# Mutating a nanobody against an SCP2 domain-containing protein

The target is an SCP2 domain-containing protein from Mycobacteriales.

Target sequence: MTTSPTADDLYKYIGMAFEQAKSDPKLVQKLSSVPGVIKVIATEPDGCMIIDHPGVTAVPGSPDGEADATLRMTGDFANRFWQGDLNLTMAVTRGDIVLEGKMALIAKAIPAQMKLFPIYIELLKSDGRTDLLVK

Starting nanobody, numbered sequentially rather than by an antibody scheme: DVQLVESGGGLVQPGGSLRLSCAASGFTISDFTMGWFRQAPGKEREFIGAIDSKSGKTYYEVSEKGRFTISRDNSKNTLYLQMNSLRPEDTAVYYCAATALTEEYGLREYWGQGTLVTVSS

A model of the two together, with the target as the first chain:
């Protein structure tokens, strides 16, 4: 059984994945091609991350803040999502992940974010966070 | 043109069984996660279960207690819901849905019109 992440765990590793992507021009182009801002609202624990795709950043923010689209999920689901250990279509079908706002934006954003999954996983490994690794 | 059509609903006695069908046209069901939902009068739509597009693995809401079985026949492009040991609280309109999220096409969701199941003496 994996340990559930804290909000700070998510902020740290998702944020670092975006920062590390900045050194790869192909990743920057893919991420920045998404024309909008995505708000990720987590529960258990509560947290909110603002993903600015044109700016290639992911930073903590307010759940009341403005965004073009919103993804809602638990912290555990967020950690699993960022490791590619989640059947995203099944999660959406079941209602475990809720998508709101501009669907065209979300449709571009998710595949772009998926390019960061290997980076997120390696960051967990390099910090010895075997408690968060889902494999 | 995309279409999902549920059939097989009707009136059934408590303890009885029904098999619902969901025939798809305009897309290939094996490319989609196919799910069953229901909505009882005055209640929100609830998830029953789904079959994953790639693995074919089924997932069920725990409250069903093994009474319902989802299957598909890809050669007929049809999804099924076998319902056993039916109870009056299973009375609802039953819907099938198809979901796919891919980089090429983004989010695609298709819903059927629903079929009414009434469980009553």
């Amino acid at each position: 059984m994996t340990t559930s992440p804290t909000a700070d765990d998510l902020y740290k590793y998702i944020g670092m994945a975006f920062e590390q992507a900045k050194s790869d021009p192909k990743l920057v182009q893919k991420l920045s091609s998404v024309p909008g801002v995505i708000k990720v609202i987590a529960t258990e624990p509560d947290g909110c991350m603002i993903i600015d795709h044109p700016g290639v950043t992911a930073v903590p923010g307010s759940p009341d803040g403005e965004a073009d689209a919103t993804l809602r999920m638990t912290g555990d689901f967020a950690n699993r999502f960022w490791q590619g250990d989640l059947n995203l279509t099944m999660a959406v079908t079941r209602g475990d992940i809720v998508l709101e706002g501009k669907m065209a934006l979300i449709a571009k954003a998710i595949p772009a974010q998926m390019k960061l999954f290997p980076i997120y996983i390696e960051l967990l490994k390099s910090d010895g966070r075997t408690d968060l690794l889902v494999k | 043109d995309v279409q999902l059509v549920e059939s097989g609903g009707g009136l059934v006695q408590p303890g009885g069984s029904l098999r619902l069908s969901c025939a798809a046209s305009g897309f290939t069901i094996s490319d989609f996660t196919m799910g069953w939902f229901r909505q009882a009068p005055g209640k929100e739509r609830e998830f029953i279960g789904a079959i994953d597009s790639k693995s074919g693995k089924t997932y069920y809401e725990v409250s069903e207690k093994g009474r319902f079985t989802i299957s598909r026949d890809n050669s007929k492009n049809t999804l099924y819901l076998q319902m056993n040991s039916l109870r009056p609280e299973d009375t609802a309109v039953y819907y099938c849905a198809a979901t796919a999220l891919t980089e090429e096409y983004g989010l695609r969701e298709y819903w059927g019109q629903g079929t009414l199941v009434t469980v009553s003496s």

Every structure and binding outcome here comes from computation, not from experiment.

## Trial 1: Glu109Arg

Glu109Arg, in the nanobody's CDR3, outperforms the starting design in silico. The glutamate has no stable contact with the target, whereas the arginine hydrogen bonds to the backbone of target Val92 and Thr93. Arginine is longer and can donate hydrogen bonds to carbonyl oxygens, which probably suits this helical stretch. The variant becomes the incumbent, the design on which the next trial builds.

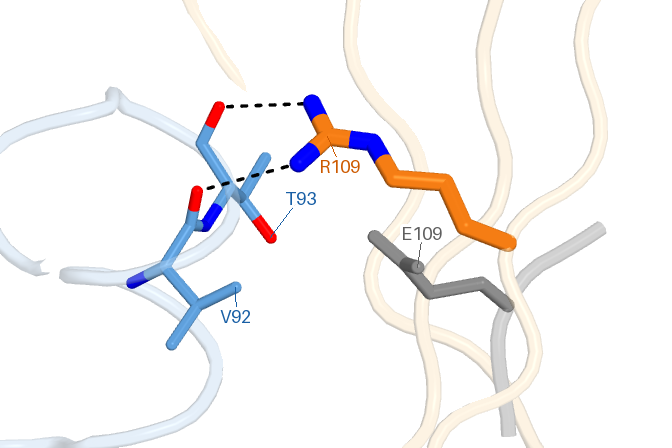
Glu109Arg beside target Val92 and Thr93, with the old side chain in gray, the new one in orange and target residues in blue. Here and below, any dashes link polar atoms that lie close in one sampled model; a bond that most other predictions lack is treated as absent in the text.

## Trial 2: Asp52Gln

With Asp52Gln in CDR2, predicted affinity stays about level. The aspartate hydrogen bonds to Asn87 in a target loop, while the glutamine only grazes target Asn87 and Met90. Elsewhere, binder Glu103 shifts from target Pro111 to Lys108. The lost hydrogen bond seems to cost little overall, and the incumbent keeps Asp52.

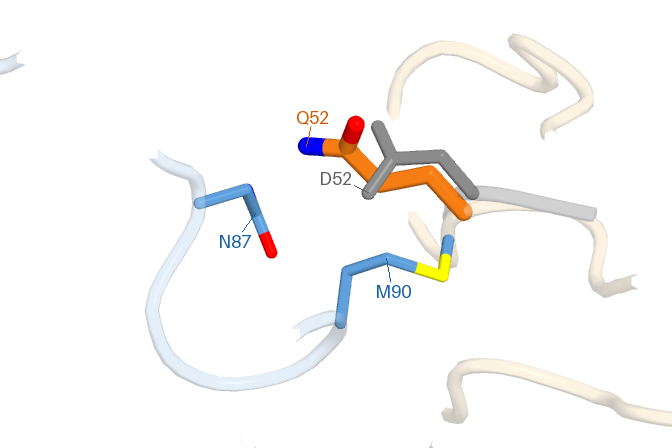
Asp52Gln near target Asn87 and Met90.

## Trial 3: Thr33Val and Thr99Val

Thr33Val in CDR1 and Thr99Val in CDR3 are together favored by the calculation. Binder Val33 keeps the threonine's contacts with target Met90 and Thr93 and adds Thr89. Binder Val99 gives up a hydrogen bond to target Thr93 but rests against both Thr89 and Thr93.

Valine is nearly the same shape as threonine, with a methyl in place of the hydroxyl, so this helical patch appears to prefer nonpolar partners. Neither mutation can be credited alone, and both carry forward.

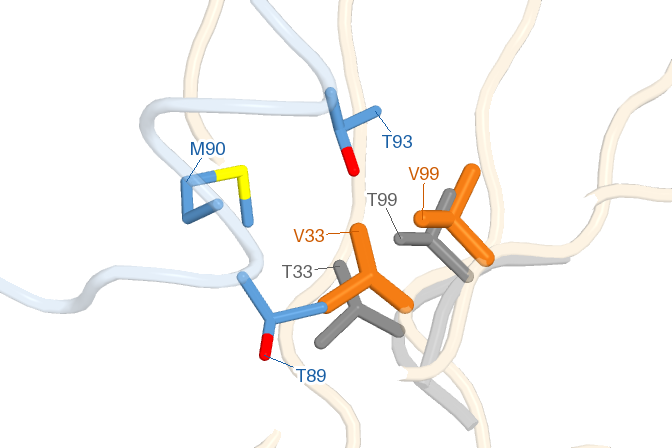
Thr33Val and Thr99Val with target Thr89, Met90 and Thr93.

## Trial 4: Val33Ile and Leu101Ile

Combining Val33Ile in CDR1 with Leu101Ile in CDR3 makes predicted affinity fall. Binder Ile33 meets the same target residues as the valine. Binder Ile101 keeps the leucine's contact with target Leu88 and adds Thr89, Val92 and Ala107, while binder Asp52 loses its hydrogen bond to target Asn87.

Touching more of the target need not mean fitting it better. Extra bulk or altered branching may shift the loops, though the two effects cannot be separated. The incumbent stands.

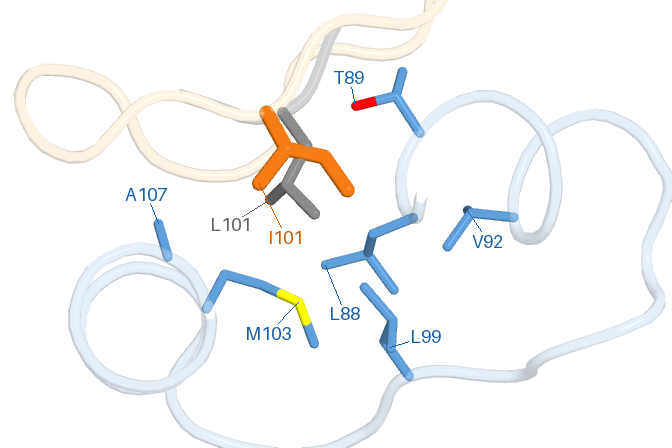
Leu101Ile among target Leu88, Thr89, Val92, Leu99, Met103 and Ala107.

## Trial 5: Ile29Val

Ile29Val, in CDR1, underperforms by a wide margin in silico, and the nanobody can no longer be placed reliably on the target. Binder Ile29 has no lasting target contact, so the contacts do not explain this. It may support the loop from within, and it stays.

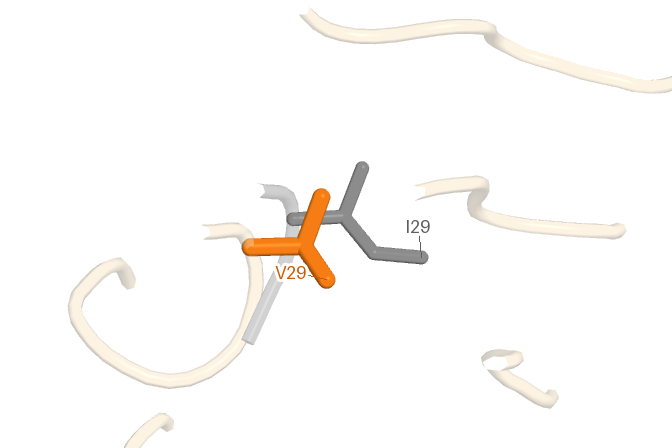
Ile29Val, with no target residue near enough to draw.

## Trial 6: Val99Ser and Arg109Tyr

The CDR3 pair Val99Ser and Arg109Tyr is strongly disfavored by the calculation. In the incumbent, Val99 lies against target Thr89 and Thr93, and Arg109 by now only brushes target Val92. The variant's binding geometry is too uncertain to read contacts from. Serine may give up useful nonpolar surface, or the tyrosine ring may fit poorly. Neither is kept.

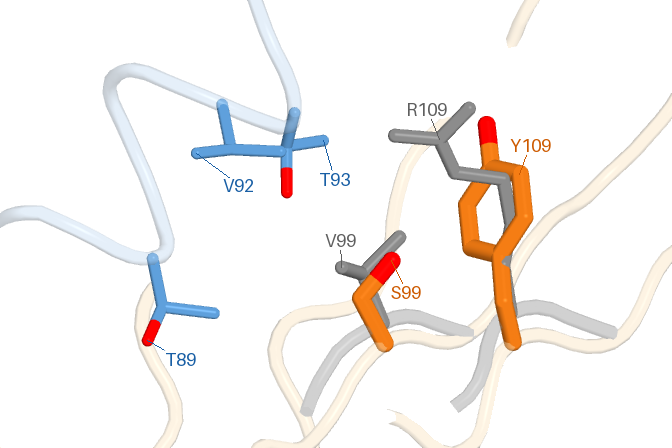
Val99Ser and Arg109Tyr, overlaid on the earlier design's pose, with target Thr89, Val92 and Thr93.

## Trial 7: Asp52Ser

Asp52Ser in CDR2 brings a rise in predicted affinity. The hydrogen bond to target Asn87 disappears, and the serine makes only glancing contact with target Met90. Meanwhile, binder Leu101 moves from target Leu88 to Met103.

Glutamine also removes the charge here, yet brings no gain, so serine's small size may be what lets the interface settle differently. Ser52 joins the incumbent.

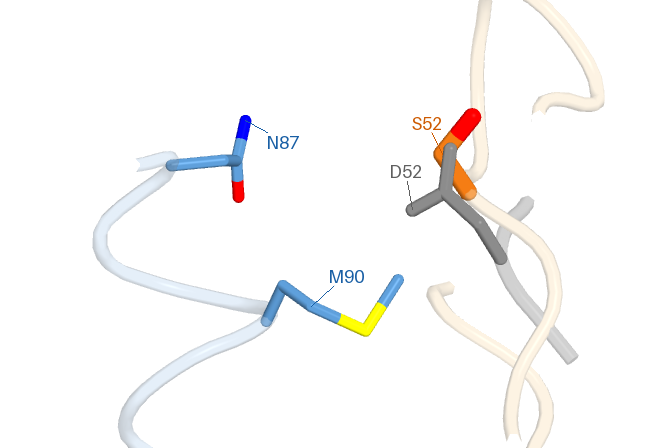
Asp52Ser near target Asn87 and Met90.

## Trial 8: Leu107Ile

After Leu107Ile in CDR3, predicted affinity falls steeply. The leucine nestles against target Val92 and Met103, while the isoleucine variant has no dependable placement. The two side chains are equal in size and similarly hydrophobic, which points to shape: isoleucine branches closer to the backbone. The incumbent retains Leu107.

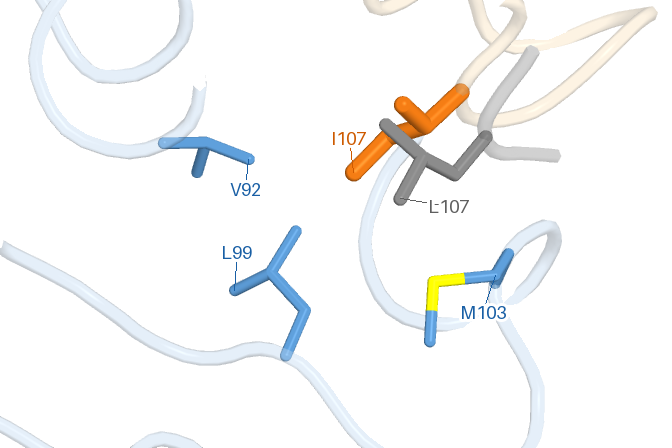
Leu107Ile with target Val92, Leu99 and Met103.

## Trial 9: Arg108Leu

Arg108Leu, in CDR3, outperforms the incumbent in silico. Neither side chain makes a persistent contact with the target, so the interface offers no direct explanation. An effect on loop conformation or overall charge is possible. Leu108 carries forward.

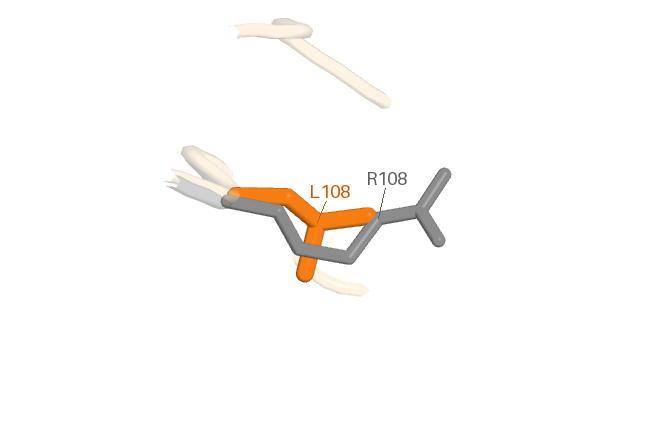
Arg108Leu, with no target residue within drawing range.

## Trial 10: Val33Leu and Thr102Ala

Val33Leu in CDR1 plus Thr102Ala in CDR3 is heavily disfavored by the calculation, which finds no convincing arrangement for the complex. In the incumbent, Val33 sits against target Thr89, Met90 and Thr93, while Thr102 just skims target Ala104 and Ala107.

Crowding at binder position 33 would fit both this result and the isoleucine trial, but each includes a second mutation. The incumbent is unchanged.

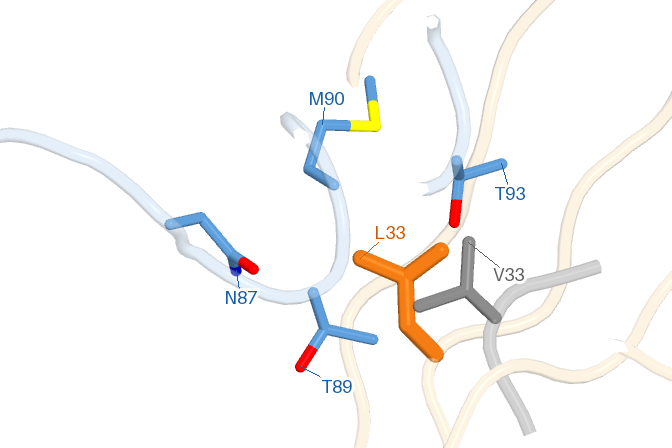
Val33Leu with target Asn87, Thr89, Met90 and Thr93.

## Trial 11: Val99Leu and Glu103Asp

With Val99Leu and Glu103Asp, both in CDR3, the design underperforms badly in silico. The incumbent's Val99 contacts target Thr89 and Thr93, and its Glu103 lies along target Ala107 and Lys108. The variant yields no trustworthy structure for comparison. Leucine could be too large for the space, or aspartate too short to reach. Both are dropped.

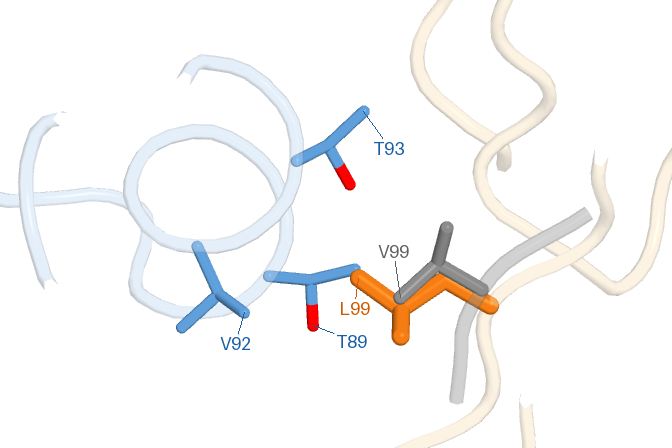
Val99Leu with target Thr89, Val92 and Thr93.

## Trial 12: Ser52Pro and Leu101Tyr

When Ser52Pro in CDR2 accompanies Leu101Tyr in CDR3, predicted affinity falls sharply and the binding mode becomes uncertain. Binder Ser52 has only a light touch on target Met90, but Leu101 now occupies a hydrophobic patch formed by target Leu99, Met103 and Ala107. Tyrosine may overfill that patch, and proline may distort CDR2 by restricting its backbone. The incumbent holds.

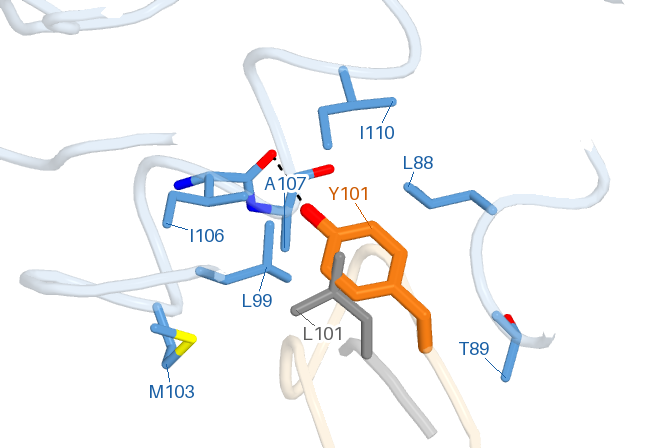
Leu101Tyr amid target residues including Leu88, Leu99, Met103, Ile106 and Ala107.

## Trial 13: Gly106Phe and Leu107Met

Gly106Phe and Leu107Met, neighbors in CDR3, are strongly disfavored by the calculation. In the incumbent, Gly106 grazes target Met103 and Ala104, and Leu107 presses against target Val92 and Met103. No well-defined complex emerges for the variant. Glycine permits tight turns that phenylalanine may not, and methionine may fail to reproduce leucine's fit. Neither carries forward.

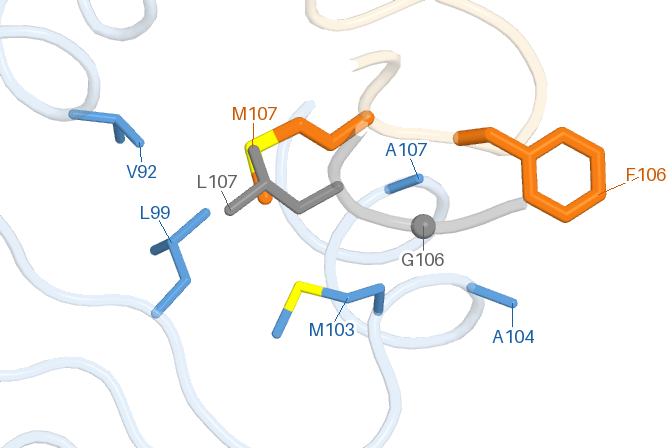
Gly106Phe and Leu107Met with target Val92, Leu99, Met103, Ala104 and Ala107.

## Trial 14: Tyr59Asp and Glu103Lys

With Tyr59Asp in CDR2 and Glu103Lys in CDR3, predicted affinity rises. Binder Asp59 keeps the tyrosine's contact with target Met90 and adds a salt bridge to target Arg94. The nanobody framework engages that arginine too, through a backbone hydrogen bond from Tyr60 and a salt bridge from Glu61.

Binder Lys103 lies against target Ala107 and Lys108 as the glutamate does, despite the reversed charge. The acidic network around target Arg94 is a plausible source of the gain, but neither mutation is tested alone. Both enter the incumbent.

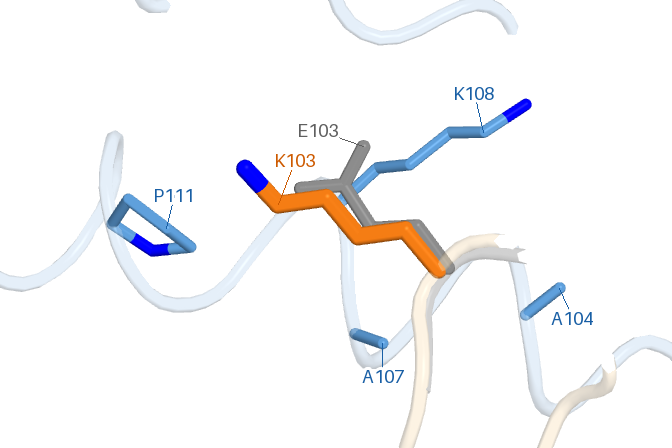
Glu103Lys with target Ala104, Ala107, Lys108 and Pro111.

## Trial 15: Leu101Thr and Arg109Ile

Leu101Thr and Arg109Ile, both in CDR3, underperform severely in silico, leaving the nanobody's position unresolved. The incumbent's Leu101 covers target Leu99, Met103 and Ala107, and the smaller, more polar threonine probably suits that patch less well. Binder Arg109 only brushes target Val92, but its loss may contribute. Neither mutation is adopted.

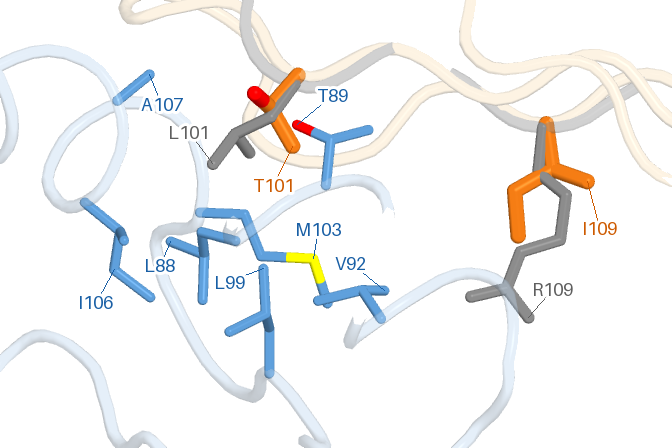
Leu101Thr and Arg109Ile, overlaid on the earlier design's pose, with target residues including Val92, Leu99, Met103 and Ala107.

## The final design

The best design is the incumbent from trial 14, carrying Thr33Val, Asp52Ser, Tyr59Asp, Thr99Val, Glu103Lys, Arg108Leu and Glu109Arg. It far outperforms the starting nanobody in silico, and its interface is predicted with confidence.

Final sequence: DVQLVESGGGLVQPGGSLRLSCAASGFTISDFVMGWFRQAPGKEREFIGAISSKSGKTDYEVSEKGRFTISRDNSKNTLYLQMNSLRPEDTAVYYCAAVALTKEYGLLRYWGQGTLVTVSS

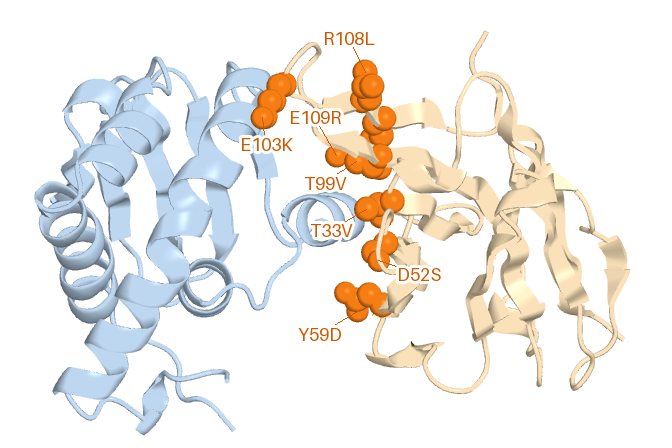
The final complex, with the target in pale blue, the nanobody in pale orange and the mutated side chains as orange spheres.

## What this target wants from a binder

The predictions favor compact nonpolar side chains against the target helix bearing Thr89, Met90 and Thr93. Valines at binder positions 33 and 99 fill that role, supported by Phe37 and Ala50. Binder Leu101 and Leu107 cover the adjacent hydrophobic surface of target Val92, Leu99, Met103 and Ala107.

Around target Arg94, the favored design places acidic Asp59 and Glu61 alongside Phe47 and the Tyr60 backbone, while its long Lys103 reaches target Ala107 and Lys108. The calculation also prefers a small serine at binder position 52, arginine at 109 and, for reasons the contacts do not reveal, leucine at 108.

The predictions argue most clearly against Ile29Val and Leu107Ile, conservative as they look. Evidence from paired mutations, which is less certain, also discourages larger side chains at binder positions 33 and 99, serine at 99, and replacing Leu101 or Gly106. In these models, a hydrophobic side chain needs the right shape as well as the right chemistry.